Redesigning an antibody against a DUF5615 protein

The surface this antibody covers is a patchwork of loops and helices, with a cluster of acidic side chains, a pair of alanines and a hydrophobic patch of leucine and isoleucine. It belongs to a DUF5615 domain-containing protein from a Chloroflexota bacterium.

Target sequence: MPLALLCDEHIDYDIIVGLVGQGIDAVSAQQIGLAATDDALILAEARRLGRVIYTGDDDYLLLNSSGILHPGIFYHHPLKYSIGQAIDAVATACQVLSAEEMANRVEFL

Starting antibody Fv: VH: DVQLQESGPSLVKPSQTLSLTCSVTGDSITNRKWSWIRKFPGNRLEYMGFVSMSGATYYNPSLKSRISITRDTSKNQYYLDLNSVTTEDTATYYCANNKGTYWGQGTLVTVSA VL: DIVLTQSPATLSVTPGNSVSLSCRASQSIYGVLHWYQQKSHESPRLLIKYASARLSGIPSRFSGSGSGTDFTLSINSVETEDFGMYFCQQILSSPETFGGGTKLEIK

Predicted structure:
């Protein structure tokens, strides 16, 4: 079963739509009422929801290093991919990686 | 690159509303989360709240009934309104991005009869 | 609210010597702590984020360490430009809170 995602507020909405179109359960922090929430609390909520965080914010790498438990983080630099490339990379990672593999881990895409 | 500047009155009477503007240059205010922080006499800092990229707001519970943070994306400005002020609200008020990497210069607001 | 206790309140040092500033949290904040410098008549300047990550442009004589409840900002070979106030801030939970500050002053 593909990994479910909680997308950071900075993730282009067209990427989220494309992921959903490929059958990935992806929502933004804004869509689930977390837009006015600090990053550490977003990680805690992602863990409660069983959703891997998808972000281009490198502060999440520092949050991972801080020892906060989380369900996993997909990270790539915001300028690395076009929208279509990001959809393909993220959807593939969701389909290939397991929740067990991702727990408390950063996957660099 | 990104610069912030606070503006507004330096003197406000008790029971009135303290209103400040933060003018942002070098980036669109829709691209970041923007905060208000204040520093009391005696060097105590208080985080007041922020507005998110989508316009959602967070307020410190200690201020929740009195604070409002708004923005005007066409002017690239965001605002602080603090209602029903007392002399205990005398402080230097700062605007900053939520990550704390850009700060305004601060504006001293004195609440006095 | 998470309380951050900074010590000492004032630290007098001769330039060239090294110092350590303490920040202690009332409960574990993991490594979710920032350090700021504020010189007289200036706005705060973020030095260290997430306990140990120095921001670009911050001199290497500044370093941060600690996790859980006990955190340290170290300044090796203090320079005259370093005098001022230092604040820690936790960003783990709302409301975000600051420590009471340490004043670093010339001996």
């Amino acid at each position: 079963m593909p990994l479910a995602l909680l997308c950071d507020e900075h993730i282009d909405y067209d990427i989220i739509v494309g992921l959903v179109g490929q059958g990935i359960d992806a929502v933004s922090a804004q869509q689930i009422g977390l837009a006015a929430t600090d990053d550490a609390l977003i990680l805690a909520e992602a863990r409660r929801l069983g959703r891997v965080i998808y972000t281009g914010d490198d502060d999440y790498l520092l949050l991972n290093s801080s020892g906060i438990l989380h369900p996993g983080i997909f990270y790539h630099h915001p300028l690395k991919y076009s929208i279509g490339q990001a959809i393909d990379a993220v959807a593939t990672a969701c389909q290939v990686l397991s929740a067990e593999e991702m727990a408390n881990r950063v996957e660099f895409l | 690159d990104v610069q912030l500047q606070e503006s507004g009155p330096s003197l406000v009477k008790p029971s009135q509303t303290l209103s400040l503007t933060c003018s942002v240059t070098g980036d669109s205010i829709t691209n970041r989360k923007w905060s208000w922080i204040r520093k009391f006499p005696g060097n105590r800092l208080e985080y007041m709240g922020f507005v998110s990229m989508s316009g959602a707001t967070y307020y410190n519970p200690s201020l929740k009934s009195r604070i409002s943070i708004t923005r005007d994306t066409s002017k690239n400005q965001y605002y602080l309104d603090l209602n029903s002020v007392t002399t205990e609200d005398t402080a230097t008020y700062y605007c900053a991005n939520n990550k704390g990497t850009y700060w305004g210069q601060g504006t001293l607001v004195t609440v006095s009869a | 609210d998470i309380v951050l206790t900074q010590s000492p309140a004032t630290l007098s040092v001769t330039p060239g010597n090294s110092v350590s500033l303490s920040c202690r949290a009332s409960q574990s904040i993991y490594g979710v702590l920032h350090w700021y410098q504020q010189k007289s008549h200036e706005s705060p300047r973020l030095l260290i984020k997430y306990a140990s990550a120095r921001l670009s442009g911050i001199p290497s004589r500044f370093s941060g360490s600690g996790s859980g409840t006990d955190f340290t900002l170290s300044i090796n070979s203090v320079e005259t430009e370093d005098f001022g106030m230092y604040f820690c801030q936790q960003i783990l939970s709302s409301p975000e809170t600051f420590g009471g500050g340490t004043k670093l002053e010339i001996k």

All structures and effects here come from a structural model, so they are plausible predictions that no experiment has checked. Numbering runs sequentially along each chain instead of following an antibody scheme. Antibody residues are labelled VH or VL, and all others belong to the target. Each round is compared with the reference, the best design so far.

Round 1 makes the mutation VH Tyr58→Trp in CDR-H2, and it scores about the same as the starting design. The tyrosine rests against target Ala36, which the tryptophan only grazes. A larger ring seems to offer nothing here, and the tyrosine stays.

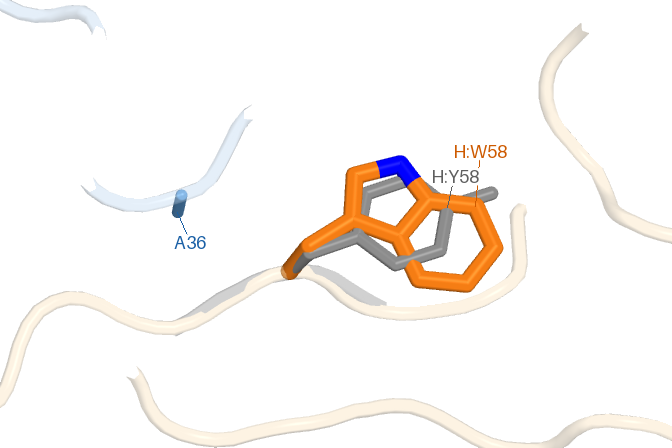
VH Tyr58→Trp beside target Ala36, with the old side chain in gray, the new one in orange and the target in blue. In every panel, a dashed line is a polar contact in that particular model; the text follows the consensus of the predictions, so the two can differ.

Round 2 tries VH Ser52→Ile in the same loop and scores below the reference. Isoleucine keeps the serine's contact with Ala35 and also reaches Ala36, but nearby VH Ser54 loses its backbone and side-chain hydrogen bonds to Glu9. The branched side chain probably nudges the loop out of place, and it is dropped.

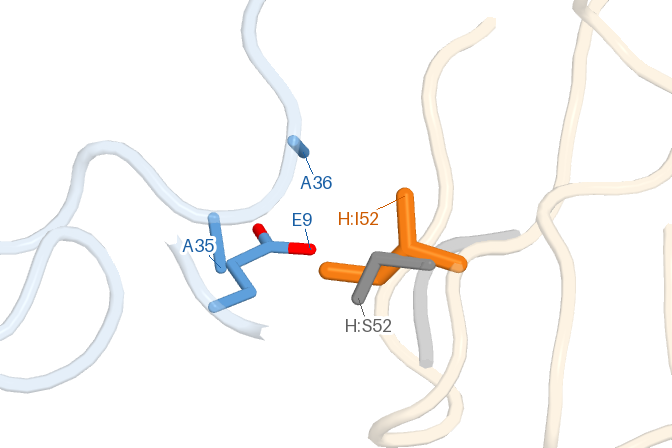
VH Ser52→Ile with target Glu9, Ala35 and Ala36.

With VL Tyr50→Glu in CDR-L2, round 3 is predicted to bind far more weakly. The tyrosine lies against Asp59, Leu62 and Leu63, whereas the mutant cannot be placed reliably on the target. Glutamate would take a ring away from the leucines and bring negative charge near an aspartate, and either could be costly. The reference stands.

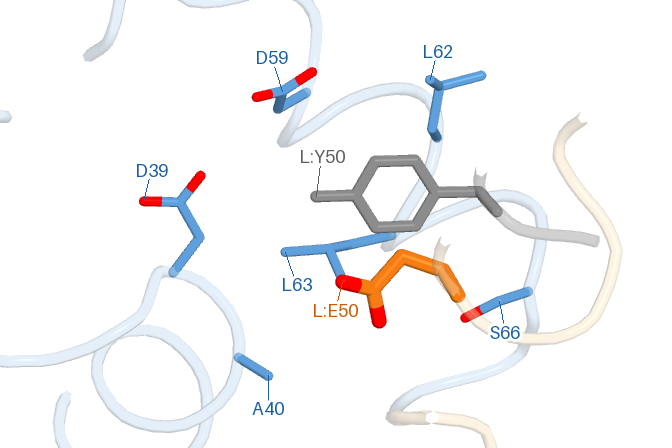
VL Tyr50→Glu with nearby target residues, including Asp59, Leu62 and Leu63.

Round 4, VL Ser94→Ile in CDR-L3, leaves predicted binding essentially unchanged. A hydrogen bond to Asp38 gives way to a hydrophobic contact with Leu41. It looks like an even trade, and the serine is retained.

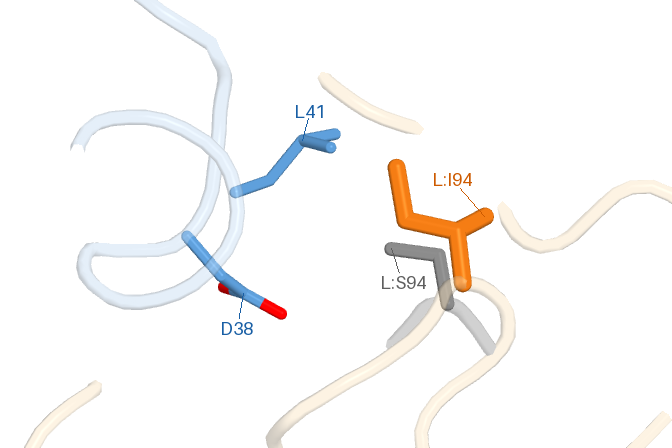
VL Ser94→Ile with target Asp38 and Leu41.

Round 5 introduces VL Ile91→Met, also in CDR-L3, and the modelled interface improves. Both side chains only skim Asp38 and Ala40. Elsewhere, VL Val32 shifts its contact from Leu63 to Ala40, but the contacts do not clearly explain the gain. This design becomes the reference.

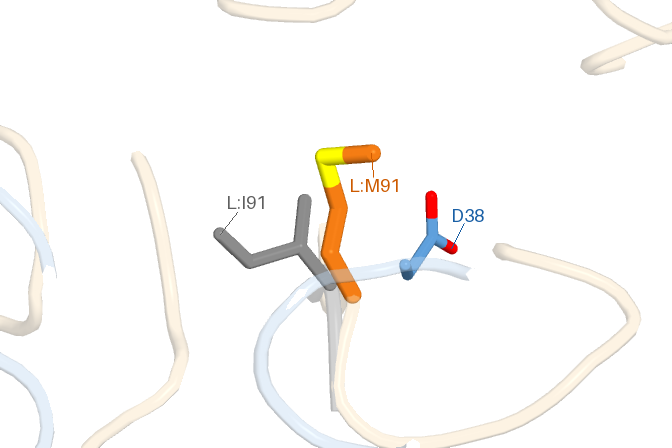
VL Ile91→Met near target Asp38.

Round 6 combines VL Tyr30→His/Tyr50→Arg/Ala53→Met across CDR-L1 and CDR-L2, and scores far below the new reference. The original residues all meet the hydrophobic patch: VL Tyr30 at Ile68, VL Tyr50 at Leu62 and Leu63, and VL Ala53 at Leu62. The variant has no dependable binding position. Disrupted packing is a reasonable guess, though no single mutation can be blamed, and none is kept.

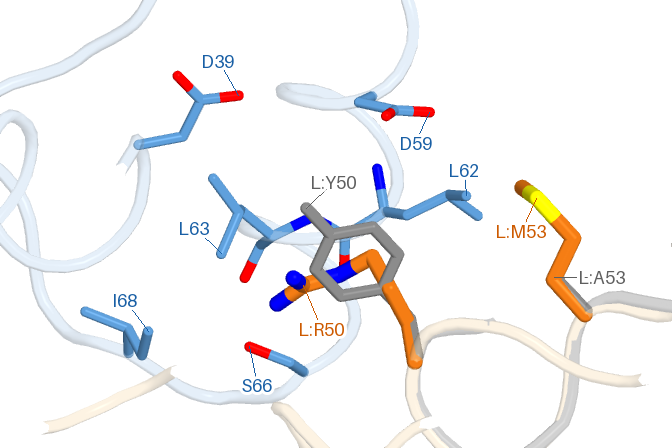
VL Tyr50→Arg/Ala53→Met, overlaid on the reference pose, near target Asp59, Leu62, Leu63 and Ile68.

In round 7, VH Asn31→Val in CDR-H1 scores level with the reference and is not adopted. Either residue makes only glancing contact with His10. VL Val32 loses its contact with Ala40 at no evident cost, which suggests that this contact was not behind the gain in round 5.

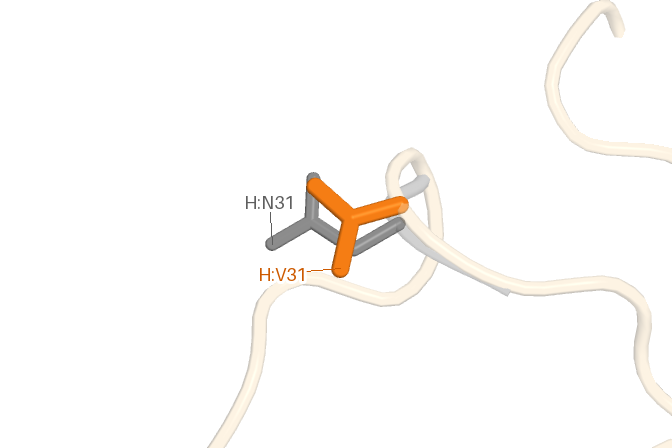
VH Asn31→Val, with no target residue close enough to be drawn.

Round 8 brings together VH Ser54→Ala/Lys99→Leu and VL Gly31→Lys, and the modelled interface deteriorates sharply. In the reference, VH Ser54 hydrogen-bonds to Glu9, and VH Lys99 in CDR-H3 forms salt bridges with Asp39, Asp57 and Asp59. VL Gly31 in CDR-L1 bonds backbone to backbone with Ser66. The variant yields no trustworthy complex and is discarded. Leucine seems ill suited to a cluster of aspartates, but the other mutations may contribute too.

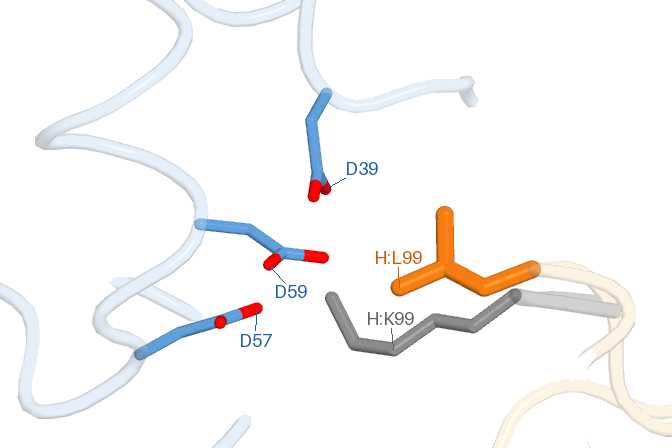
VH Lys99→Leu, overlaid on the reference pose, with target Asp39, Asp57 and Asp59.

Round 9 tests VH Met53→Asn/Lys99→Asn with VL Tyr30→Asn, and is predicted to bind much more weakly. VH Asn53 in CDR-H2 still sits against Glu9 and His10, as the methionine does. VH Asn99 touches Asp59 but cannot form the lysine's salt bridges, and VL Asn30 hardly reaches Ile68. VL Tyr50 gains contacts, including a hydrogen bond to Asp59, while VH Ser52 and VL Ala53 lose theirs. The missing positive charge is a likely contributor, although it is not tested alone. The reference is unchanged.

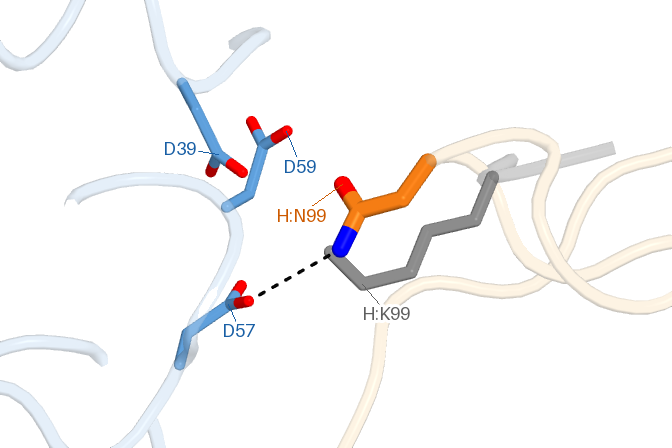
VH Lys99→Asn with target Asp39, Asp57 and Asp59.

Round 10, VL Tyr30→Ser/Ala53→Leu/Glu96→His, scores far below the reference. VL Ser30 only brushes Ile68, where the tyrosine packs, and VL Leu53 keeps the contact with Leu62. In CDR-L3, VL His96 replaces a close approach of like charges with a hydrogen bond to Asp38. Meanwhile, VH Phe50 loses Thr37 and VH Ser52 loses Ala35, though a few contacts form elsewhere. One attractive new bond evidently does not guarantee a gain overall, and the set is dropped.

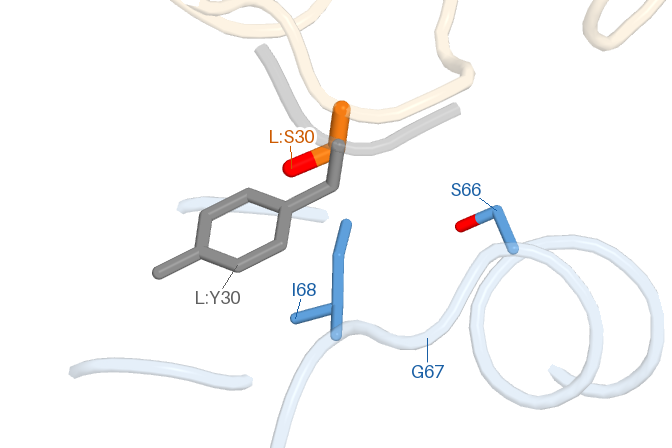
VL Tyr30→Ser with target Ser66, Gly67 and Ile68.

Round 11 makes VH Lys33→Arg in CDR-H1 and is predicted to bind more tightly. Lysine forms a salt bridge with Asp39 and a hydrogen bond to the backbone of Thr37. Arginine keeps both, and adds a salt bridge with Glu9 and a hydrogen bond to the backbone of Ala35. Its broad guanidinium group can serve several partners at once, which probably suits this acidic site. The mutation joins the reference.

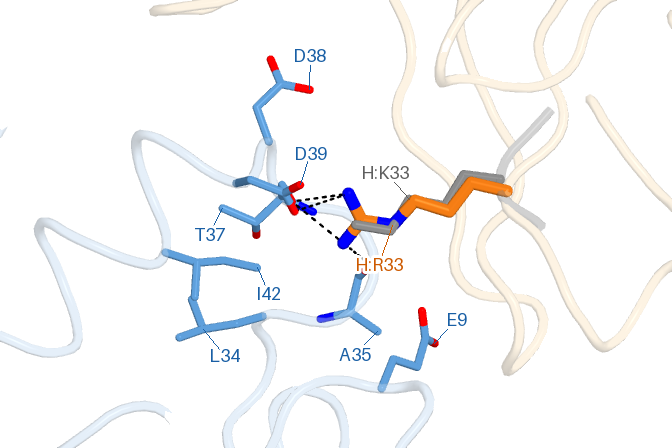
VH Lys33→Arg with target residues including Glu9, Ala35, Thr37 and Asp39.

In round 12, CDR-L3 receives VL Met91→Thr/Leu92→Tyr/Glu96→Arg, and the design scores above the reference. VL Thr91 stays at the fringe of Asp38 and Ala40, like the methionine. VL Tyr92 settles against Ile68, which the leucine scarcely reaches, and VL Arg96 turns the charge repulsion at Asp38 into a salt bridge. Both the packing and the charge reversal plausibly help, but their shares cannot be separated. All three mutations are carried forward.

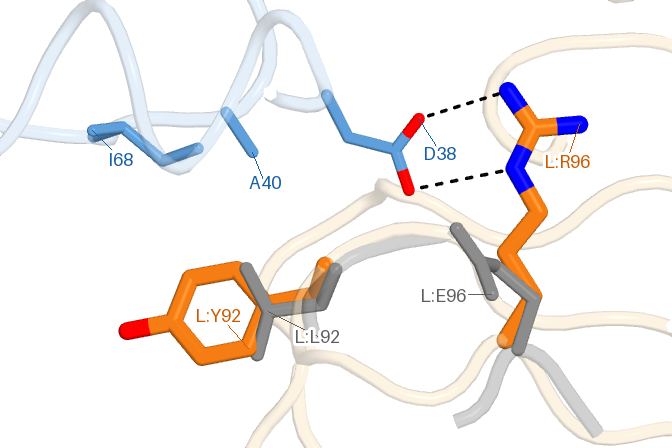
VL Leu92→Tyr/Glu96→Arg with target Asp38, Ala40 and Ile68.

Round 13 tries VL Tyr50→Arg alone, and the modelled interface deteriorates severely. With the ring gone from Asp59, Leu62 and Leu63, no reliable binding arrangement emerges. Positive and negative charges both fare badly here, so the tyrosine's packing is probably what matters. It stays in place.

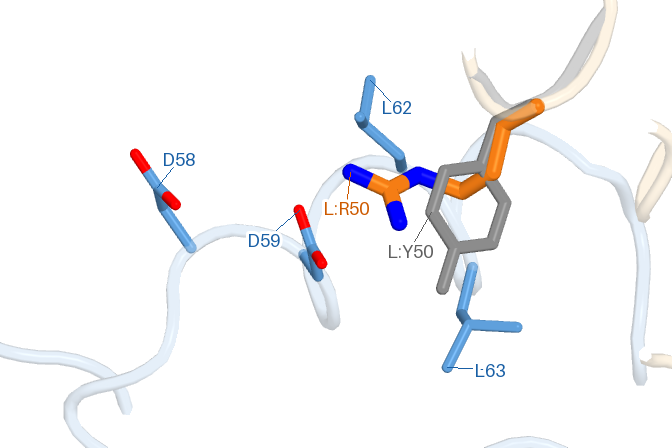
VL Tyr50→Arg, overlaid on the reference pose, with target Asp58, Asp59, Leu62 and Leu63.

VH Ser52→Ala, in round 14, makes no appreciable difference to predicted binding. In the current reference, the serine touches Ala35 and also hydrogen-bonds to Glu9. Alanine keeps only the Ala35 contact, and the side chain of VH Ser54 lets go of Glu9 as well. These hydroxyl bonds therefore look dispensable, but with nothing gained, the serine remains.

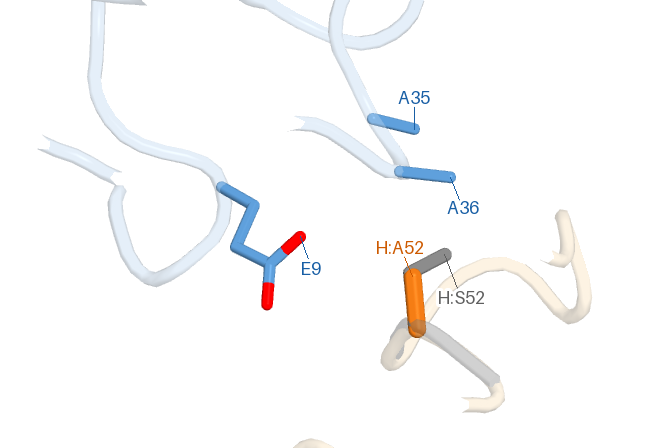
VH Ser52→Ala with target Glu9, Ala35 and Ala36.

Round 15 makes VH Ser52→Arg, which scores below the reference. The new arginine forms a salt bridge with Glu9 and hydrogen-bonds to the backbone of Ala35 and Thr37. However, VH Arg33 loses those same backbone bonds, and VH Asn31 loses its backbone bond to His10. As with isoleucine, a large residue here appears to gain contacts at its neighbours' expense, and it is not kept.

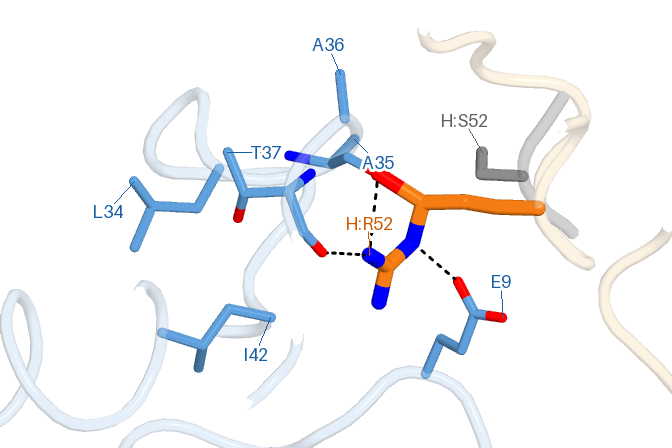
VH Ser52→Arg with target residues including Glu9, Ala35 and Thr37.

Round 16 pairs VH Arg33→Leu/Phe50→Leu with VL Tyr92→Arg, and predicted binding is weaker. VH Leu33 has none of the arginine's salt bridges or hydrogen bonds. VH Leu50 in CDR-H2 keeps Ala36 but loses Thr37, and VL Arg92 only grazes Ile68. Any of these losses could contribute, and the mutations are set aside.

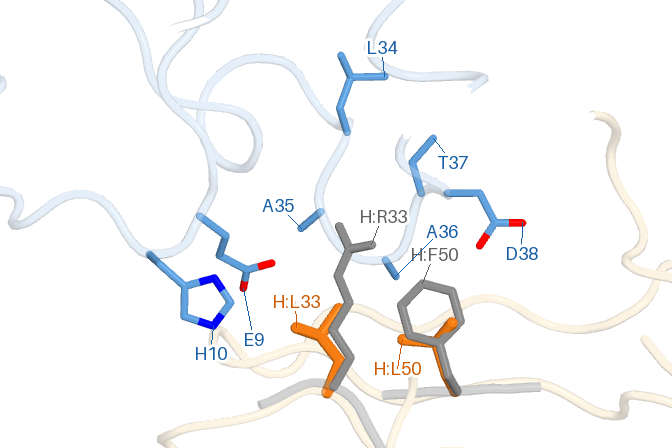
VH Arg33→Leu/Phe50→Leu with target residues including Glu9, His10, Ala36 and Thr37.

The best design overall comes from round 12 and scores far above the start. It carries VH Lys33→Arg and VL Ile91→Thr/Leu92→Tyr/Glu96→Arg.

Final sequence: VH: DVQLQESGPSLVKPSQTLSLTCSVTGDSITNRRWSWIRKFPGNRLEYMGFVSMSGATYYNPSLKSRISITRDTSKNQYYLDLNSVTTEDTATYYCANNKGTYWGQGTLVTVSA VL: DIVLTQSPATLSVTPGNSVSLSCRASQSIYGVLHWYQQKSHESPRLLIKYASARLSGIPSRFSGSGSGTDFTLSINSVETEDFGMYFCQQTYSSPRTFGGGTKLEIK

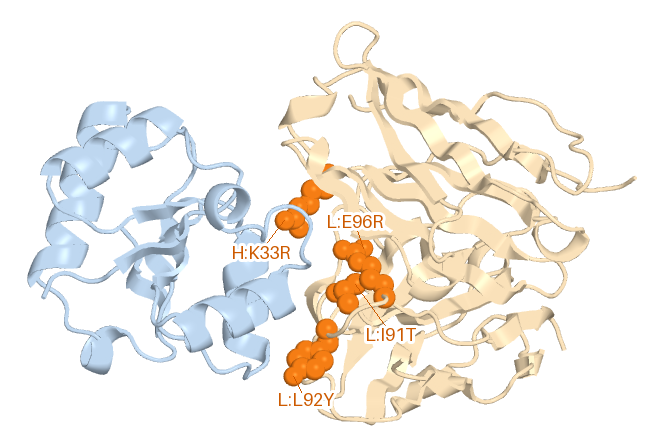
The final complex, with the target in pale blue, the antibody in pale orange and side chains that differ from the start as orange spheres.

Against this target, the predictions favor positive side chains facing the acidic residues: VH Arg33 at Glu9 and Asp39, VH Lys99 at Asp57 and Asp59, and VL Arg96 at Asp38. They also favor aromatic rings on the less polar surfaces: VL Tyr50 on Leu62 and Leu63, VL Tyr30 and VL Tyr92 on Ile68, and VH Phe50 on Ala36 and Thr37. The case is clearest for VH Arg33 and VL Tyr50, since the other positions change only in combination.

The modelled interface prefers a small residue, serine or alanine, at VH position 52, and tolerates the substitutions tried at VH 31, VH 58 and VL 94. The predictions argue against putting either charge at VL 50, crowding VH 52 and, less certainly, removing the positive charge at VH 33 or VH 99.